# Substitutions in a minibinder against ribonuclease VapC

The target was the bacterial ribonuclease VapC.

Target sequence: MVAADGSRRCDRVPRLKYLLDTHAFVWAAAEDDRLSAKAARVIATTAWEQLAISDVTLQEIGLLVHSRRLRLAGSPGTVLRPLLEFLTVLPITLDIAFTAPSLPLAHGDQFDRIIAATAKVHRLVLVSKDANIAEAGIVETLW

Starting binder sequence: MLEEILERIEYVDEYGSPEQKFAYYNSLLSQFSDEEFEELIQFLIEREEYNFVIVLRFFWEKLR

Structure prediction before any mutation:
């Protein structure tokens, strides 16, 4: 049985279960009804230690707000910090960086590729409404 | 009492700014015991109010 731990290669202790994509994270933090009922239930009832985002989600939010493609109903500290302070923020790693470009995503942008690769490398269920990621079969998705 | 709390949460969510909403959550929860908080959370889960549960759990952890 210890062989499973030795063969997991950079895997962390398997207590993380879910990775939130950028919109799922923002909608959860903002109590936004665009978060699906199924996603909301999972986030509401899952221990904080089992929920994560990618660090690139923070960069994506910054860019989307700056470009006015995402509007926060208040300051980032008020809207996002309630959830951010207790979620695990997973960094991009070498494995993730080299996995992302190889993913069979027809039109995924750089952020979509890194987030999907993060879920794949860490073996997490990706909470995402993105049908392209779900159809690609790269990782288990939930919505 | 839990019904009245839900009505107030819904009111602040619909008509309040994010700052007013979060100030209300802090004010409400600062007076709760662990048991009272769990009763509120269970009540909200039974009513499928998951979005409120997510944010209230955060404010509770911050107050402890």

All structures and effects on binding were computed rather than measured.

## 1. p.Tyr50Ile

The substitution p.Tyr50Ile was predicted to destabilize the complex greatly. Tyr50, on binder helix 4, had rested against target Ala40, Arg41 and Ala44, whereas the isoleucine design could not be placed reliably on the target. A short, branched side chain may have covered this patch less well than a ring. The starting binder remained the parent sequence, the best design so far.

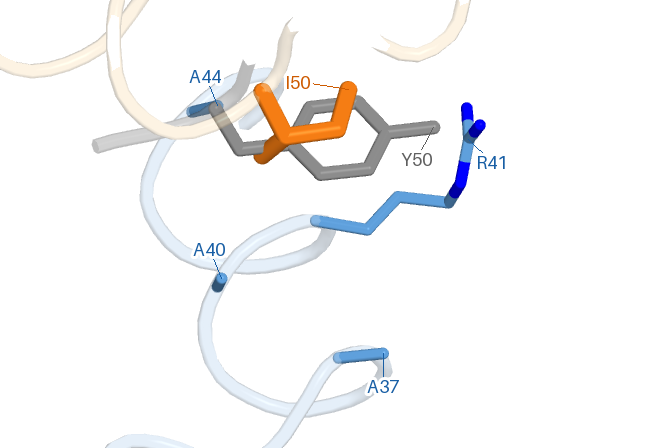
Binder p.Tyr50Ile, with the old side chain gray, the new one orange, and target Ala37, Ala40, Arg41 and Ala44 blue. Only one of the repeated predictions is pictured each time, with dashes for its possible hydrogen bonds; the text counts only contacts that most of the models share.

## 2. p.Val55His and p.Phe58Glu

The calculation disfavored p.Val55His with p.Phe58Glu, both on helix 4. Binder Val55 had touched target Glu31, and binder Phe58 had met target Trp48, Pro82 and Phe86. No dependable arrangement emerged for the new design. Placing a carboxylate among nonpolar rings was plausibly costly, although neither substitution was tested alone.

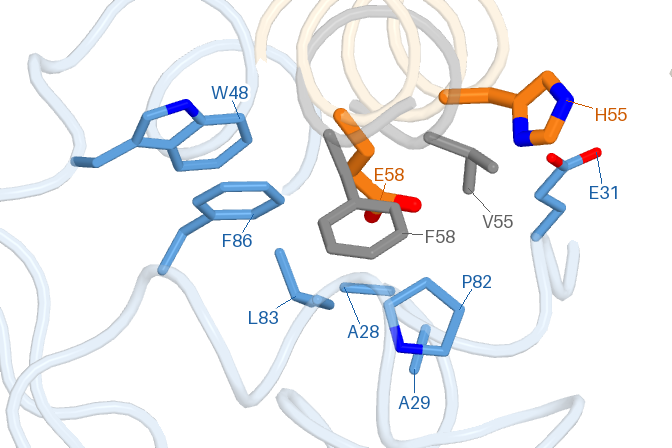
Binder p.Val55His and p.Phe58Glu with target Glu31, Trp48, Pro82 and Phe86.

## 3. p.Asn51His

On helix 4, p.Asn51His was predicted to stabilize the complex. The asparagine had contacted target Glu31 and hydrogen-bonded to Asp33. Histidine kept the Glu31 contact, reached target Leu35 and bonded to the backbone of Asp32 instead, suggesting that this loop suited a ring capable of both packing and hydrogen bonding. Elsewhere, binder Ile45 and Glu61 gained contacts while helix 2 lost some. This design became the parent sequence.

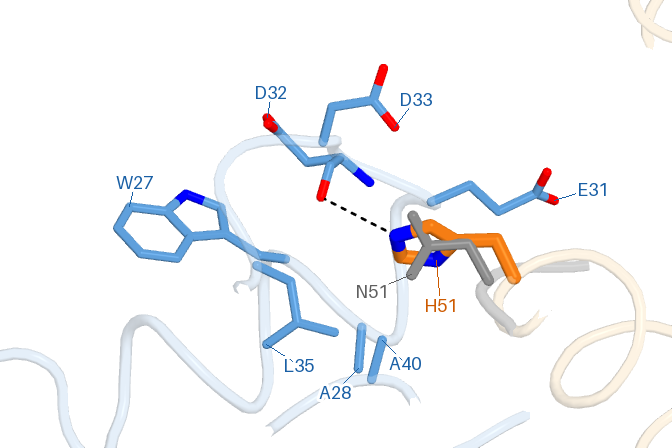
Binder p.Asn51His with target Glu31, Asp32, Asp33 and Leu35.

## 4. p.Glu61Val

Farther along helix 4, p.Glu61Val was disfavored by the calculation. Glutamate had lain against target Trp48 and Phe86, but valine reached only Phe86. The shorter reach may have outweighed a regained contact between binder Val55 and target Glu31.

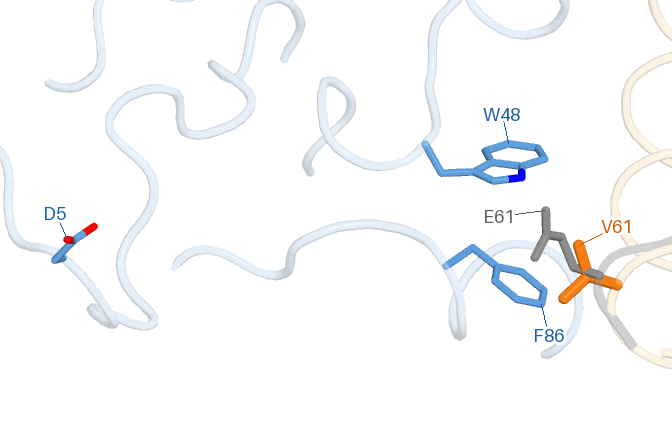
Binder p.Glu61Val with target Trp48 and Phe86.

## 5. p.Phe58Met

The calculation strongly favored p.Phe58Met. In the parent sequence, this helix 4 phenylalanine had touched target Pro82 and Phe86. Methionine kept both and added Trp48 and Leu83, although binder Glu61 lost its contact with target Trp48. The nonpolar site perhaps accommodated a slimmer side chain more easily than a rigid ring. Met58 was carried forward.

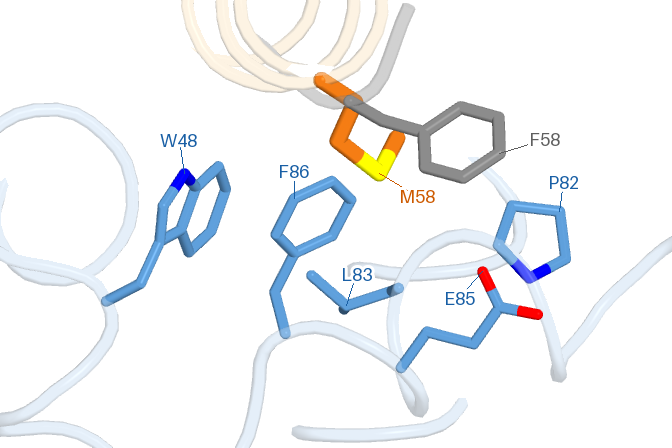
Binder p.Phe58Met with target Trp48, Pro82, Leu83 and Phe86.

## 6. p.Asp13Ser and p.Met58Ala

Together, p.Asp13Ser and p.Met58Ala were predicted to stabilize the complex. Asp13, on binder helix 1, had held a negative charge near target Glu31, which the neutral serine only grazed. Binder Ala58 still met target Trp48 and Phe86 but gave up Pro82 and Leu83, while helix 2 gained contacts with target Ala73, Thr78 and Val79.

Relief of charge repulsion, a closer fit around the small alanine, or both could have produced the gain. Both substitutions entered the parent sequence.

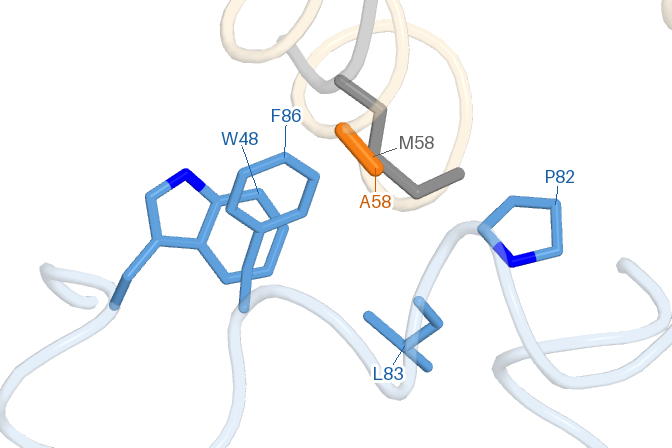
Binder p.Met58Ala with target Trp48, Pro82, Leu83 and Phe86.

## 7. p.Ile54Tyr and p.Glu61Asp

The helix 4 pair p.Ile54Tyr and p.Glu61Asp was strongly disfavored by the calculation. Binder Ile54 had occupied a nonpolar pocket formed by target Ala28, Ala40, Ile43, Ala44 and Leu83. Tyrosine exchanged Leu83 for Leu35 and hydrogen-bonded to the Ala28 backbone. Binder Asp61 kept target Phe86 and replaced packing against Trp48 with a hydrogen bond. Binder Tyr25, Val55 and Arg57 all lost contacts, so the new bonds may have come at the expense of overall fit.

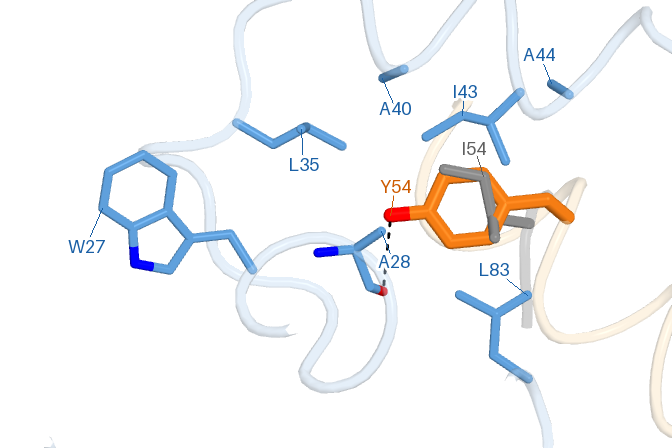
Binder p.Ile54Tyr with target Ala28, Leu35, Ala40, Ile43, Ala44 and Leu83.

## 8. p.Tyr50Glu and p.Phe59Val

Combining p.Tyr50Glu and p.Phe59Val on helix 4 was predicted to destabilize the complex severely. Binder Glu50 formed a salt bridge with target Arg41 but lacked tyrosine's contact with Ala44. Binder Phe59 had leaned on target Pro82, whereas valine found no lasting partner. An added salt bridge apparently could not repay the lost packing, though each substitution's share remained unknown.

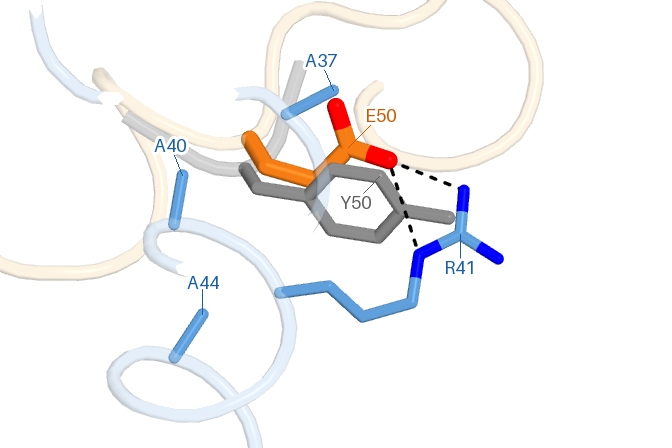
Binder p.Tyr50Glu with target Ala40, Arg41 and Ala44.

## 9. p.Pro18Tyr and p.Ile54Glu

The calculation heavily disfavored p.Pro18Tyr with p.Ile54Glu. Pro18, on binder helix 2, had contacted target Ala73 and Val79, and binder Ile54 had filled its nonpolar pocket. The new design had no trustworthy placement. Burying a charge at position 54 was a likely penalty, but replacing the proline could also have contributed.

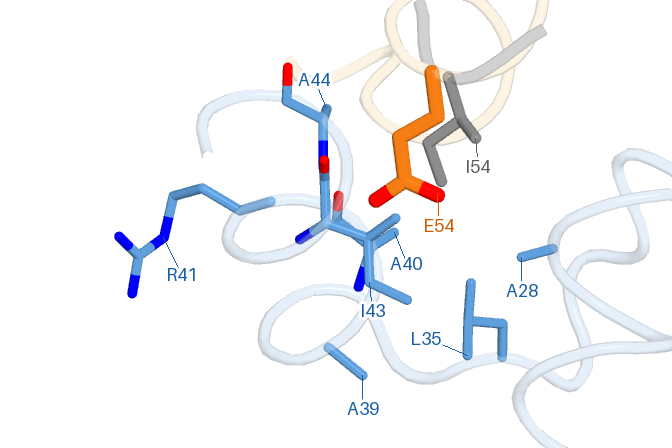
Binder p.Ile54Glu, superimposed on the parent sequence's pose, with target Ala28, Ala40, Ile43 and Ala44.

## 10. p.Gly16Phe

In a binder loop, p.Gly16Phe left the predicted stability essentially unchanged. Neither glycine nor phenylalanine made a persistent target contact, so the added ring presumably had nothing to bury itself against. Binder Val55 lost its contact with target Ala29 without evident cost. The parent sequence kept glycine.

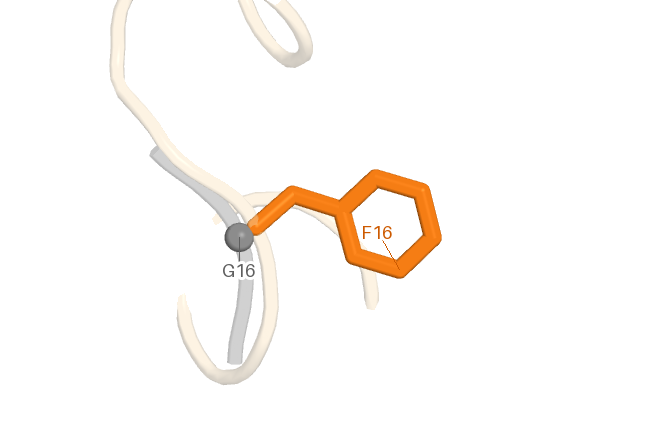
Binder p.Gly16Phe, with no target residue near enough to be drawn.

## 11. p.Ile54Val

The substitution p.Ile54Val was predicted to destabilize the complex. Valine retained target Ile43, Ala44 and Leu83 but no longer reached Ala28 or Ala40. Both side chains are nonpolar and branched, so the missing carbon probably left the pocket underfilled.

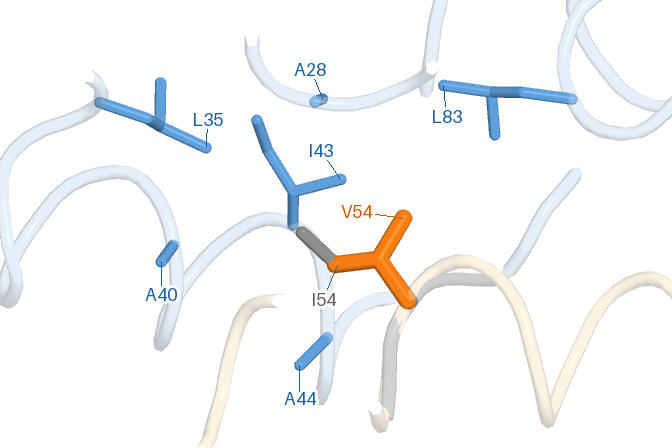
Binder p.Ile54Val with target Ala28, Ala40, Ile43, Ala44 and Leu83.

## 12. p.Phe52Tyr

The calculation neither favored nor disfavored p.Phe52Tyr on helix 4. Either ring lay against target Glu31, and the added hydroxyl appeared to contribute no new interaction. Phenylalanine stayed in the parent sequence.

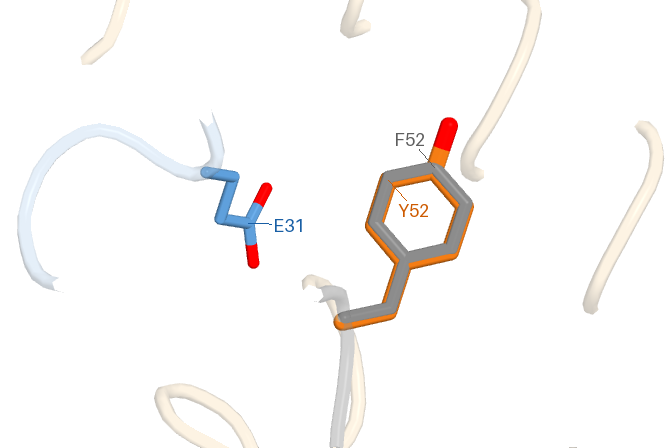
Binder p.Phe52Tyr with target Glu31.

## 13. p.Arg57Leu

With p.Arg57Leu on helix 4, the complex was predicted to be destabilized. Arginine had packed against target Ala44 and Trp48 while hydrogen-bonding to the backbone of Ile43, Ala44 and Thr46. Leucine preserved that packing but could not supply the bonds, and binder Ile54 and Val55 also lost contacts. Arginine probably suited this site because the end of a target helix offers free backbone carbonyls.

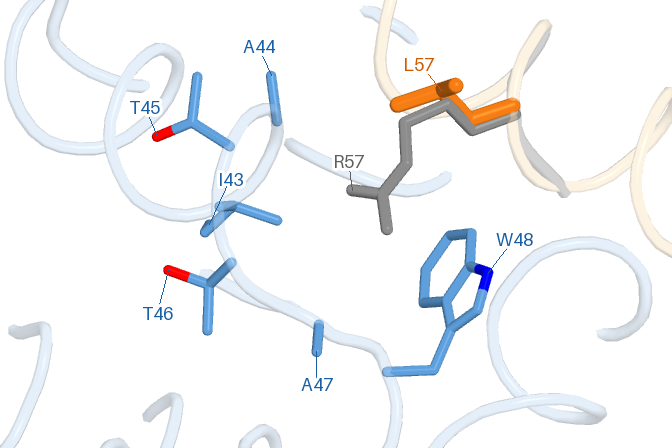
Binder p.Arg57Leu with target Ile43, Ala44, Thr46 and Trp48.

## 14. p.Ile54Arg and p.Phe59Leu

The design carrying p.Ile54Arg and p.Phe59Leu was strongly disfavored by the calculation. The original side chains had engaged the nonpolar pocket and target Pro82, respectively, and no reliable complex was obtained after their replacement. A long, charged arginine seemed ill suited to the pocket, although its effect could not be separated from that of the leucine.

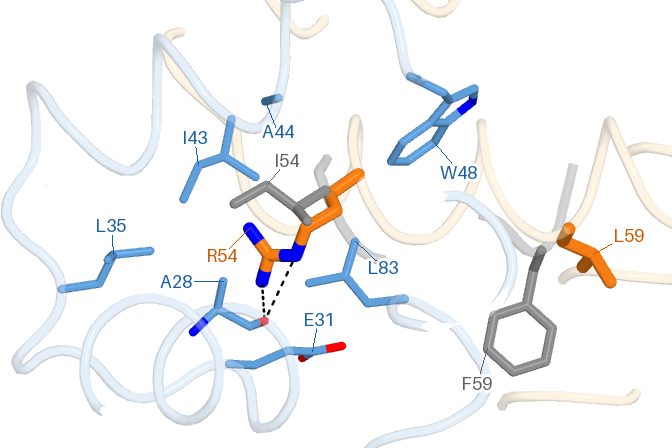
Binder p.Ile54Arg and p.Phe59Leu with target Ala28, Ile43, Ala44 and Leu83.

## 15. p.Ile54Trp

On its own, p.Ile54Trp was predicted to destabilize the complex greatly. Tryptophan gave up target Ala40 and Ala44 while reaching Phe25, Trp48, Leu51 and Leu87. Meanwhile, binder Arg57 lost its backbone bonds to target Ile43 and Thr46 and its packing against Ala44. The bulky ring seemed to win its new contacts by disturbing those of a neighbor.

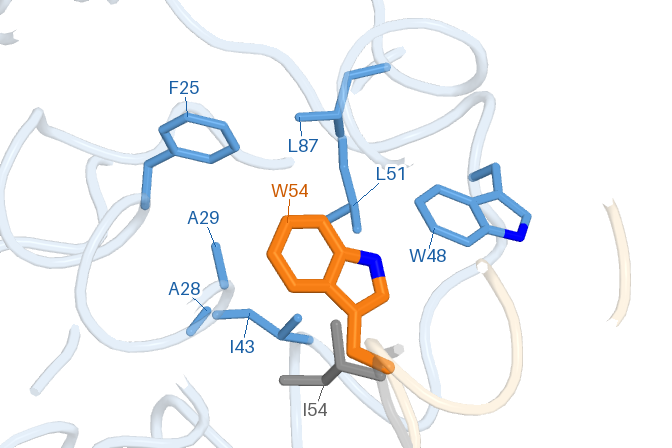
Binder p.Ile54Trp with target Phe25, Ala28, Ile43, Trp48, Leu51 and Leu87.

## 16. p.Lys21Arg and p.Phe52Ala

The calculation disfavored p.Lys21Arg on helix 2 combined with p.Phe52Ala on helix 4. Arginine kept lysine's salt bridge to target Glu31 but not its packing, and alanine scarcely reached the glutamate that phenylalanine had covered. Binder Ile54 and Val55 lost contacts too. Looser enclosure of target Glu31 was a plausible cause, with either substitution potentially responsible.

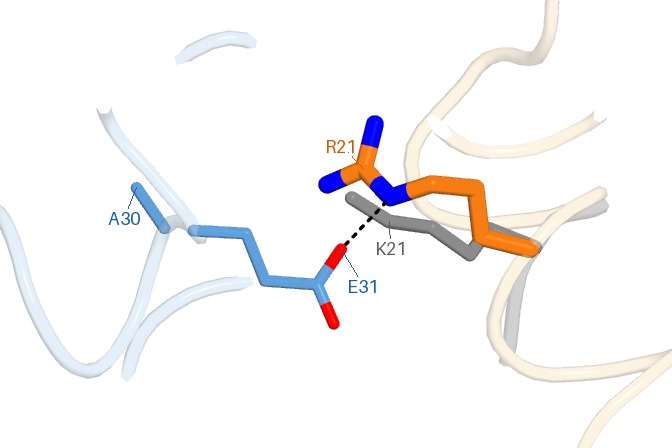
Binder p.Lys21Arg with target Ala30 and Glu31.

## The resulting binder and the preferences of VapC

Design 6 was the best overall, and the calculation strongly favored it over the starting binder. Its net substitutions were p.Asp13Ser, p.Asn51His and p.Phe58Ala, the last reached by way of methionine.

Final binder sequence: MLEEILERIEYVSEYGSPEQKFAYYNSLLSQFSDEEFEELIQFLIEREEYHFVIVLRAFWEKLR

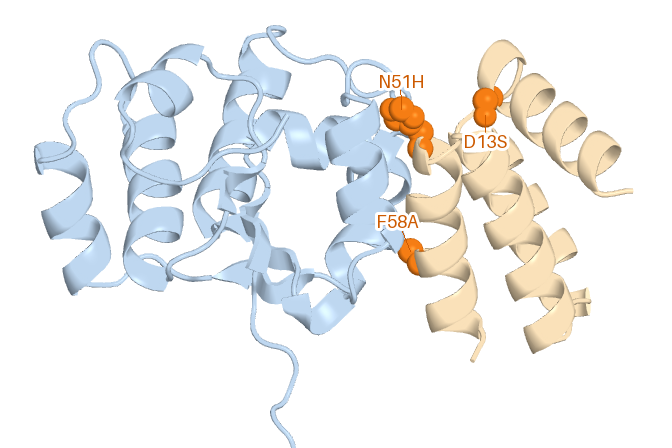
The whole final complex, with the target pale blue, the binder pale orange, and side chains differing from the start as orange spheres.

Binder helix 4 carried most of the modelled interface. The predictions favored a medium-sized nonpolar side chain at position 54, where isoleucine outperformed both the smaller valine and the larger tryptophan. They also favored tyrosine at 50 against a target helix, histidine at 51 beside the target loop, arginine at 57 for backbone hydrogen bonds, and glutamate over valine at 61. At 58, they preferred a nonpolar residue less bulky than phenylalanine, although alanine was tested only alongside Ser13.

Around target Glu31, the favored arrangement combined binder Lys21 as a salt-bridge partner, Tyr25 as a hydrogen-bond partner, an aromatic ring at 52 and a neutral residue at 13. Paired substitutions suggested, less firmly, avoiding charges at binder positions 54 and 58 and keeping the ring at 59. Above all, the predictions disfavored gaining a bond or contact at the cost of the surrounding fit.